Biochemist: The target is an SDR family oxidoreductase: MSTSRTPVRCSVRVSMSREKPNPDGHRNRRRVRAMTEGATGRVAVVTGGSRGIGRAIAERLAADGHRVVVIDVDAAVEEVARSAGWRGIVADVSDEAAVDGAFASILEQEGRVDVLVNNAALTGVHRPWESVSVADWDELMAVNLRSVFLCSRAAARDMRERRWGRIVNISSVTFALGMRNLVDYVASKGGVVGFTRAFAREVGQDFITVNAVSPGSIQTEADIANFPDQDAIAAAQAEVQALPRRGMPADIAAAVSFLAGDDASFITGQTLGVDGGWIMA

The starting design is a 64-residue minibinder: MEKSIERFREAYRRFIARVRDVLDRAGEMDPEEVERRIGRHVSYFLYIKDLYRMAPGDVIDRVL

In silico complex, binder last:
């Protein structure tokens, strides 16, 4: 039935009982201190967190001191999370009821959402534009773009109450490149950038930042499993990147860690390319 | 430049070999699995081809 629902409480003892009127801020000082001292207790939600880039992001945010929740449609997410000491939720992030249920559960169990990383996505399949069906298009848009809206809306409702939040969306270098043979994927990842800009303006008044990371060519477990000739990919990428190596999930996780932290408080609406210098835009 | 052309030729040869391997084993798989594996190899090679199209030196034109 009911488990303990007492969230981690920051121990807030007033360092000053003497009040001087601040223009707007007596209670804000205590909340700001509690939030700052609770930075290691912040809650970070990562979608698509069971493997690849998402798992590396989750690992990095846990190492930064966050309480990590991972969401994935793959049921393996529960074991990945258990083994790591995280909370795992099986949910299809393209489905409104599933998203709302997942975030209600997170708030019940963890008490807050401070960081949201929208990483869940269907990987693009290189194919001619003529072969992209409407059904494939709609499925890709639902997972890669609608999910970002659904999760961000759910997270922002909580973030605004504490007037602090970080939303980091995973776009792709392919949008900036107009990558051939990926018209549907490129469109979806361009939509993520558009959403990032628009939502940053909507929630900035609540001190929620919204940024995107655009990964380049990243060597994941799935990439290795699906494409055994990894040396050929690396050689081809070296022809077009300034840094002559494949990116790794940890490279993306480091950028997300920065954007999710206190040091990024004045950065919002931006897209950061993490692609070894493949494109400079 | 000469190395880039040779690397592209090698990638093409490996692509062809991988497709042939899937077809040689097609009787051991259902048709949907055959299609998925070939599709992944095609997607991979199109990606490689597009990278060399972006690279200096007109590699694709010189291989043809």
């Amino acid at each position: 039935m009911s488990t303990s629902r007492t969230p981690v409480r920051c121990s807030v003892r007033v360092s000053m009982s003497r009040e001087k009127p601040n223009p707007d801020g007596h209670r804000n000082r205590r909340r700001v201190r509690a939030m700052t001292e609770g930075a290691t207790g912040r809650v970070a939600v990562v979608t698509g967190g069971s493997r690849g880039i998402g798992r590396a992001i989750a690992e990095r945010l846990a190492a930064d001191g966050h309480r990590v929740v991972v969401i994935d449609v793959d049921a393996a997410v529960e074991e990945v999370a258990r083994s790591a000491g995280w909370r795992g939720i099986v949910a299809d992030v393209s489905d409104e009821a599933a998203v709302d249920g997942a975030f209600a559960s997170i708030l019940e169990q963890e008490g807050r959402v401070d960081v949201l990383v929208n990483n869940a996505a269907l990987t693009g399949v290189h194919r001619p534009w003529e072969s992209v069906s409407v059904a494939d298009w709609d499925e890709l848009m639902a997972v890669n773009l609608r999910s970002v809206f659904l999760c961000s809306r759910a997270a922002a409702r909580d973030m605004r109450e504490r007037r602090w939040g970080r939303i980091v969306n995973i776009s792709s270098v392919t949008f900036a490149l107009g990558m051939r043979n990926l018209v549907d994927y490129v469109a979806s990842k361009g939509g993520v950038v558009g959403f990032t800009r628009a939502f940053a303006r909507e929630v900035g008044q609540d001190f929620i930042t919204v940024n995107a990371v655009s990964p380049g060519s990243i060597q994941t477990e799935a990439d290795i499993a699906n494409f055994p000739d990894q040396d050929a990919i690396a050689a081809a990428q070296a022809e077009v990147q300034a840094l002559p190596r494949r990116g790794m999930p940890a490279d993306i996780a480091a950028a997300v860690s920065f954007l999710a932290g206190d040091d990024a408080s004045f950065i919002t609406g931006q897209t950061l390319g993490v692609d070894g210098g493949w494109i400079m835009a | 430049m000469e190395k880039s052309i040779e690397r592209f030729r090698e990638a093409y040869r490996r692509f062809i070999a991988r497709v042939r391997d899937v077809l040689d084993r097609a009787g051991e798989m259902d048709p949907e699995e055959v299609e998925r594996r070939i599709g992944r190899h095609v997607s991979y090679f199109l990606y490689i081809k597009d990278l060399y199209r972006m690279a200096p030196g007109d590699v694709i034109d010189r291989v043809l």

What is the site like?

Structural biologist: It centres on the target's helices and loops from Ser217 to Arg246, joined by Met179, Arg180 and Trp278. Nonpolar Phe227, Pro228 and Ile233 lie among acidic Asp223, Asp229 and Glu239. Every structure and outcome here is computed, not measured. The starting binder cannot be placed reliably on the target.

Biochemist: Does the binder bind better with tyrosine 47 to leucine, in its second helix?

Structural biologist: No, predicted binding is about the same. Neither version docks convincingly, so there are no contacts to compare. The starting design remains the current lead.

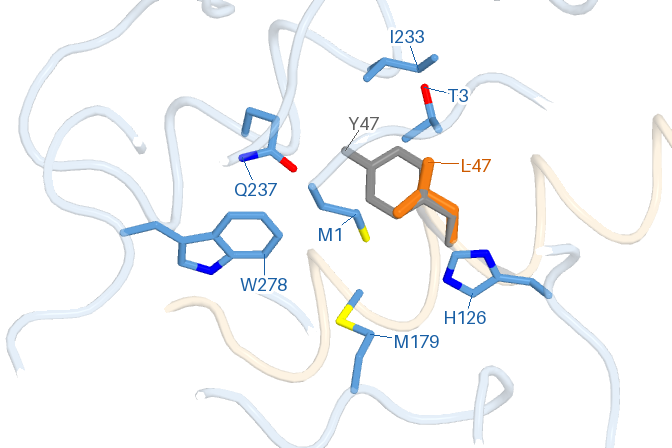
Tyrosine 47 to leucine, with the old side chain gray, the new one orange, and target residues including Met179, Ile233 and Trp278 blue. Throughout, dashed lines are the polar contacts of just the one model drawn; the text goes by what most predictions agree on, which may be fewer bonds.

Biochemist: Your verdict on tyrosine 44 to threonine, in the same helix: tighter, looser or the same?

Structural biologist: Much tighter, as modelled. The binder now has a defined position, with Thr44 against the target's Phe227, Pro228 and Ile233. A compact side chain probably fits where the aromatic ring cannot. This becomes the current lead.

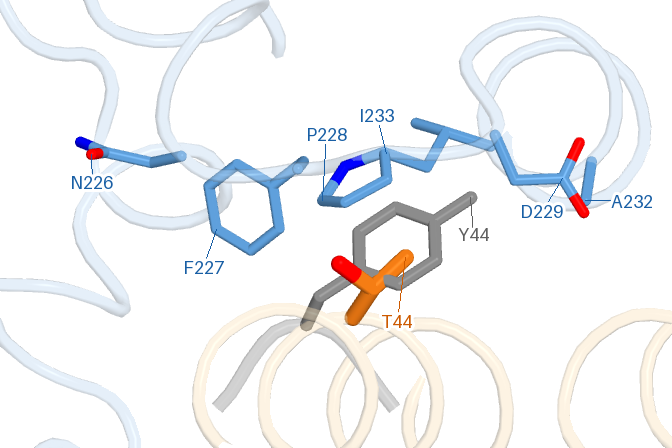
Tyrosine 44 to threonine, with target Phe227, Pro228 and Ile233.

Biochemist: Would ordering arginine 18 to tryptophan, in the first helix, give me a better binder?

Structural biologist: No, a far worse one is predicted. Arg18 rests against target Asp229 and forms a salt bridge with it. Tryptophan removes the charge and adds bulk, either of which might explain why the binder loses its defined position.

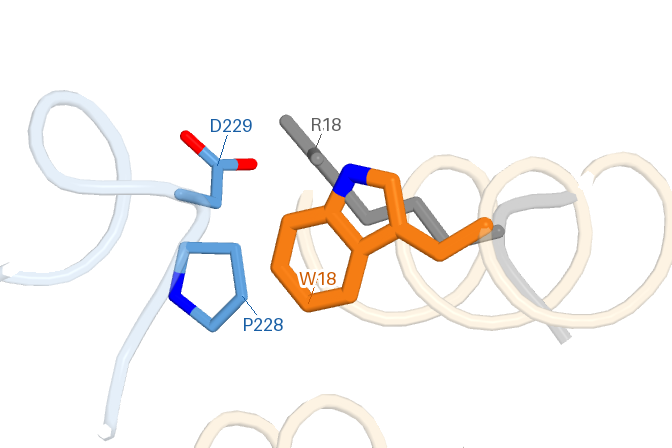
Arginine 18 to tryptophan, with target Pro228 and Asp229.

Biochemist: Does tyrosine 47 to aspartate outperform the current lead?

Structural biologist: No, it underperforms in the prediction. Tyr47 hydrogen-bonds to the target's Ser217 and Gln237 and lies against Phe227 and Ile233. With aspartate, placement becomes uncertain. It may be too short for those contacts, and its charge may be unwelcome on an acidic surface.

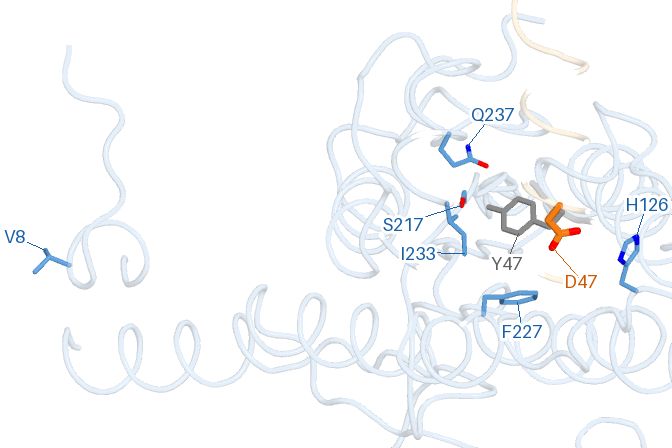
Tyrosine 47 to aspartate, with target Ser217, Phe227, Ile233 and Gln237.

Biochemist: Is binding better with serine 43 to lysine, in the second helix?

Structural biologist: No, it is computed to be about the same. Ser43 only grazes target Phe227, while lysine lies against both Asn226 and Phe227. The added contact brings no clear benefit, and serine stays.

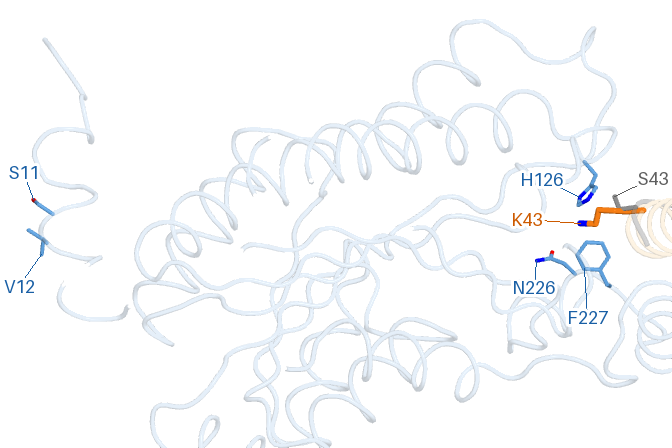
Serine 43 to lysine, with target Asn226 and Phe227.

Biochemist: And tyrosine 47 to arginine: tighter, looser or the same?

Structural biologist: Tighter, by prediction. Arginine keeps the hydrogen bond to target Ser217 and the packing against Phe227 and Ile233, and trades the Gln237 hydrogen bond for a salt bridge with Asp223. That pairing seems to outweigh having the target's positive Arg246 nearby. Arg47 joins the current lead.

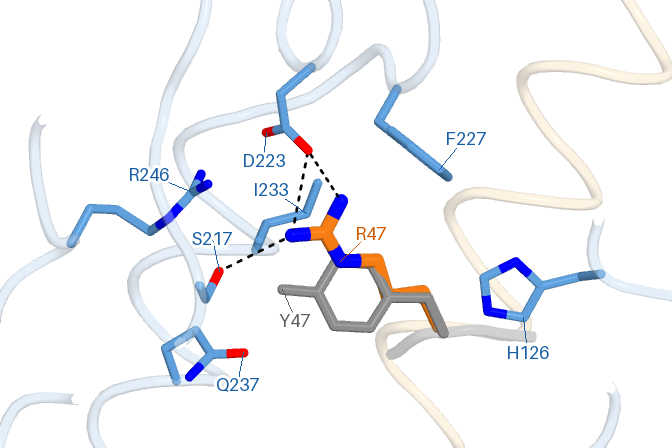
Tyrosine 47 to arginine, with target Ser217, Asp223, Phe227 and Arg246.

Biochemist: Would arginine 7 to lysine, in the first helix, get me a better binder?

Structural biologist: No, an equivalent one is expected. Both form a salt bridge with target Glu239, which suggests that either positive group serves. Arg7 stays.

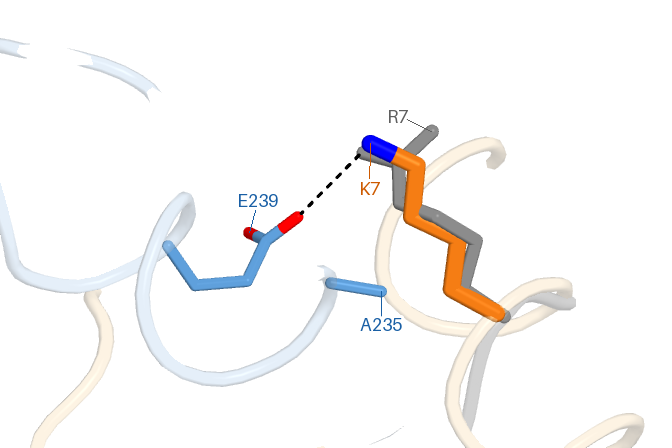
Arginine 7 to lysine, with target Ala235 and Glu239.

Biochemist: The next step combines serine 43 to tryptophan, threonine 44 to isoleucine and methionine 54 to tryptophan, all in the second helix. Does it outperform the current lead?

Structural biologist: No, it is predicted to underperform badly. In the current lead, Ser43 brushes target Phe227, Thr44 fits its nonpolar patch and hydrogen-bonds to the backbone of target Pro228, and Met54 meets target Met179 and Trp278. With all three enlarged, no reliable placement emerges. Crowding is plausible, but no single mutation can be blamed.

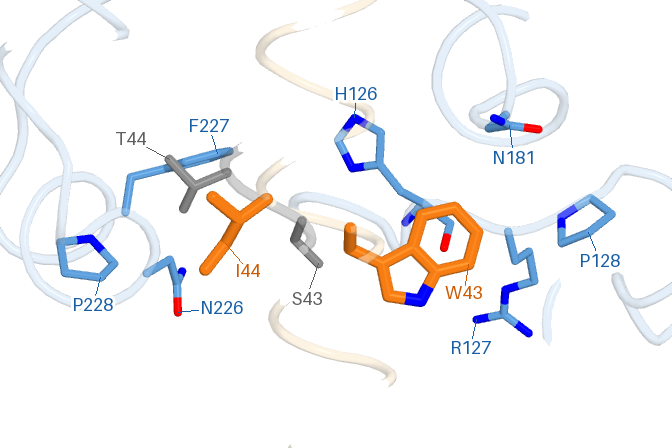
Threonine 44 to isoleucine and serine 43 to tryptophan, with target Asn226, Phe227 and Pro228.

Biochemist: Does it bind better with alanine 11 to glycine and arginine 14 to leucine in the first helix, plus arginine 40 to glutamine in the second?

Structural biologist: No, modelled binding is far worse. Position 11 loses its light touch on target Ala232, and Leu14 touches target Asp229 without arginine's salt bridge. Gln40 keeps target Pro228 but exchanges Asn226 for a hydrogen bond to the Ala225 backbone. Binder Ala55 gains packing against target Glu239, while Thr44 loses target Phe227. The missing salt bridge and glycine's tendency to loosen helices are both suspects, though neither is isolated.

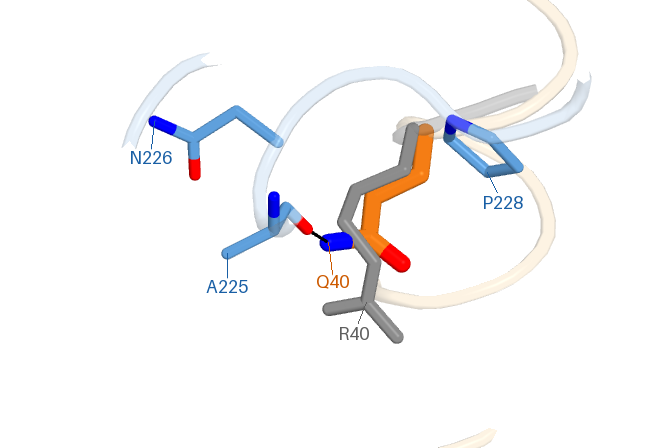
Arginine 40 to glutamine, with target Ala225, Asn226 and Pro228.

Biochemist: What is the verdict on threonine 44 to glutamine?

Structural biologist: Much looser, as predicted. Glutamine still touches the target's Phe227 and Pro228, but leaves Ile233 for Asp229, and its backbone hydrogen bond moves from Pro228 to Asp229. Binder His41 loses target Pro228, while Arg14 gains packing against target Asp229, and Ser43 and Arg47 reach target His126. The longer side chain appears to shift the binder, and the new contacts do not compensate.

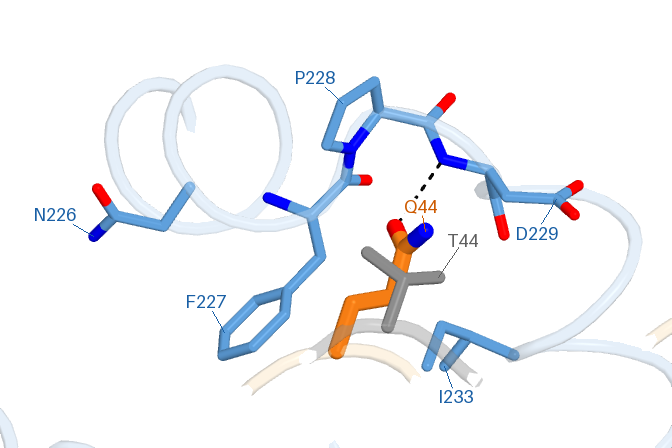
Threonine 44 to glutamine, with target Phe227, Pro228, Asp229 and Ile233.

Biochemist: Would I get a better binder by ordering serine 4 to phenylalanine in the first helix, with isoleucine 48 to leucine and alanine 55 to valine in the second?

Structural biologist: No, a much worse one is expected. Ser4 hydrogen-bonds to target Glu239, whereas phenylalanine finds no lasting partner. Leu48 touches target Ala232 and Ile233, as isoleucine does. Ala55 skims target Glu239 and Val240; valine sits against Glu239, and binder Tyr52 loses its contact there. Disruption around that glutamate may be the cost, but the mutations cannot be separated.

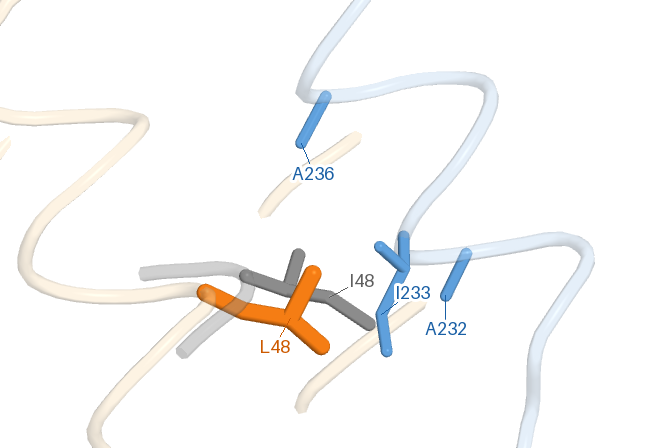
Isoleucine 48 to leucine, with target Ala232, Ile233 and Ala236.

Biochemist: Does aspartate 30 to proline, in the binder's loop, outperform the current lead?

Structural biologist: No, they are predicted to perform alike. Neither residue keeps contact with the target. Binder Arg40 gains a hydrogen bond to the backbone of target Ala225, to no evident advantage, and Asp30 stays.

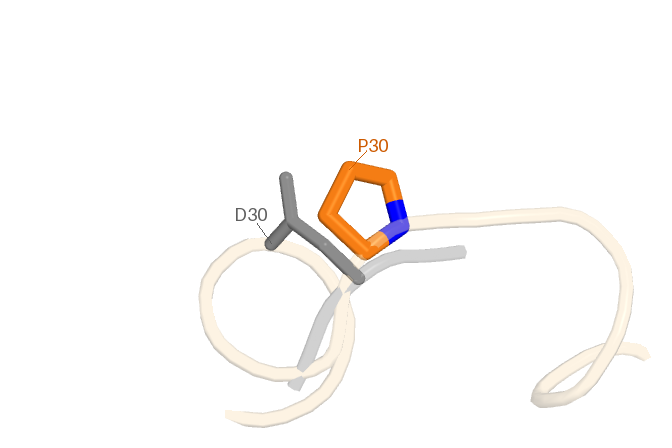
Aspartate 30 to proline, with no target residue near enough to draw.

Biochemist: Is binding better with leucine 51 to phenylalanine, in the second helix?

Structural biologist: No, it is computed to be worse. Leucine nestles against the target's Ala236, Gln237 and Trp278, and phenylalanine keeps these and adds Val240. The contacts do not explain the loss; perhaps the rigid ring fits less comfortably.

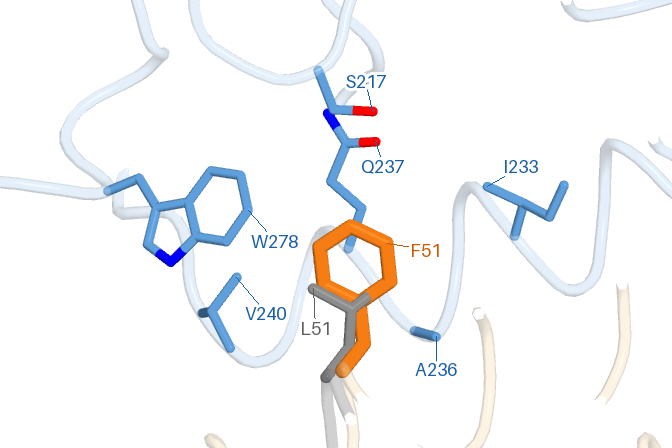
Leucine 51 to phenylalanine, with target Ala236, Gln237, Val240 and Trp278.

Biochemist: Take glutamate 10 to alanine in the first helix, with arginine 40 to leucine and proline 56 to histidine in the second. Tighter, looser or the same?

Structural biologist: Much tighter in the prediction. Position 10 has no lasting target contact either way. Leu40 lies against target Asn226 and Pro228, as arginine does, but without the charge. Pro56 hardly reaches target Glu239, whereas histidine hydrogen-bonds to it, and removing proline may also ease the helix. Binder Leu51 and Ala55 gain packing against target Val240 and Glu239, respectively. The credit belongs to the whole step, and all three mutations enter the current lead.

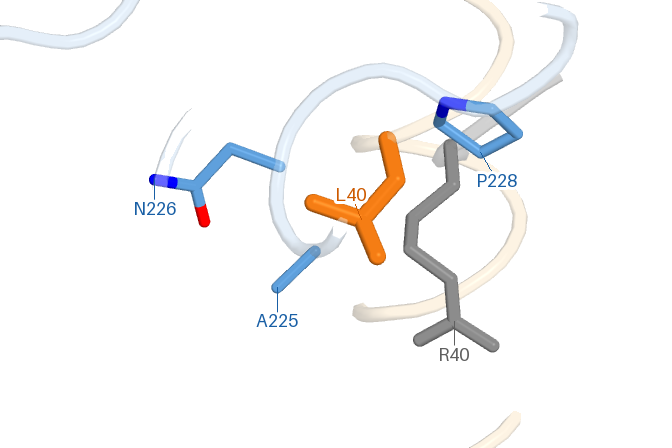
Arginine 40 to leucine, with target Ala225, Asn226 and Pro228.

Biochemist: Would ordering threonine 44 to serine give me a better binder than I have now?

Structural biologist: No, a worse one is predicted. Serine keeps the target's Phe227 and Pro228 and hydrogen-bonds to the Pro228 backbone, but loses Ile233. Threonine's extra methyl group probably completes the fit.

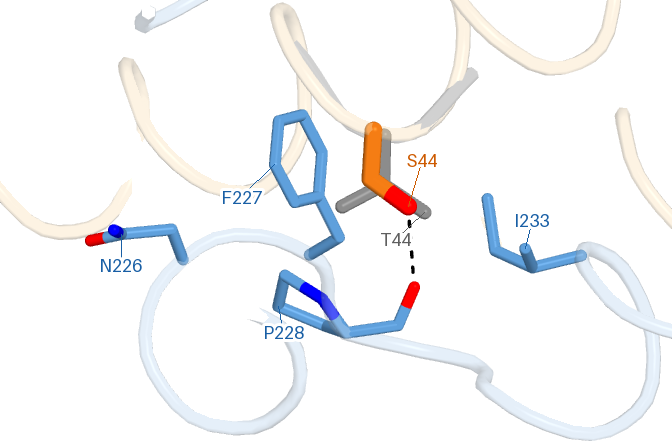
Threonine 44 to serine, with target Phe227, Pro228 and Ile233.

Biochemist: Which design comes out best overall?

Structural biologist: The one carrying tyrosine 44 to threonine, tyrosine 47 to arginine, glutamate 10 to alanine, arginine 40 to leucine and proline 56 to histidine. Its interface is confidently modelled, and its predicted binding is far better than at the start.

Its sequence is: MEKSIERFRAAYRRFIARVRDVLDRAGEMDPEEVERRIGLHVSTFLRIKDLYRMAHGDVIDRVL

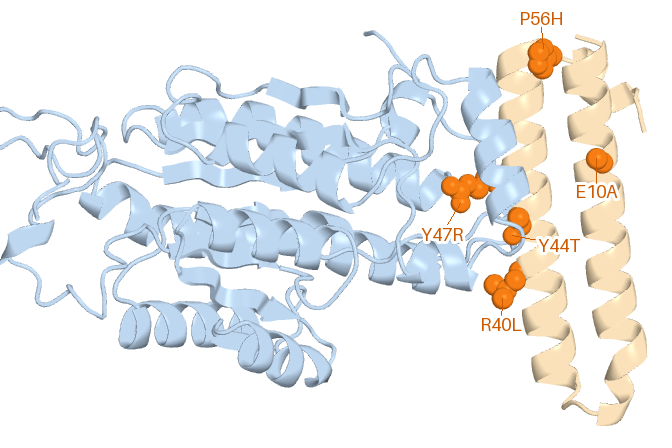
The final complex, with the target pale blue, the binder pale orange and side chains that differ from the start as orange spheres.

Biochemist: So what does this target want from a binder?

Structural biologist: The predictions favor a closely fitted second helix. At binder position 44 they prefer threonine, small but able to reach the target's Phe227, Pro228 and Ile233. At 47 they prefer a long, positive side chain that crosses this nonpolar surface to target Asp223. Binder Ile48, Leu51 and Met54 continue the packing toward target Trp278, while Ala10, Leu40 and His56 are supported only as a set.

They also favor positive residues at binder positions 14 and 18 near target Asp229, and polar partners for target Glu239: Ser4, His56, and arginine or lysine at 7. The evidence for 4 and 14 comes only from combined mutations. They argue against tyrosine, glutamine or serine at 44, aspartate at 47, tryptophan at 18 and phenylalanine at 51, and against adding bulk merely to touch more of the target.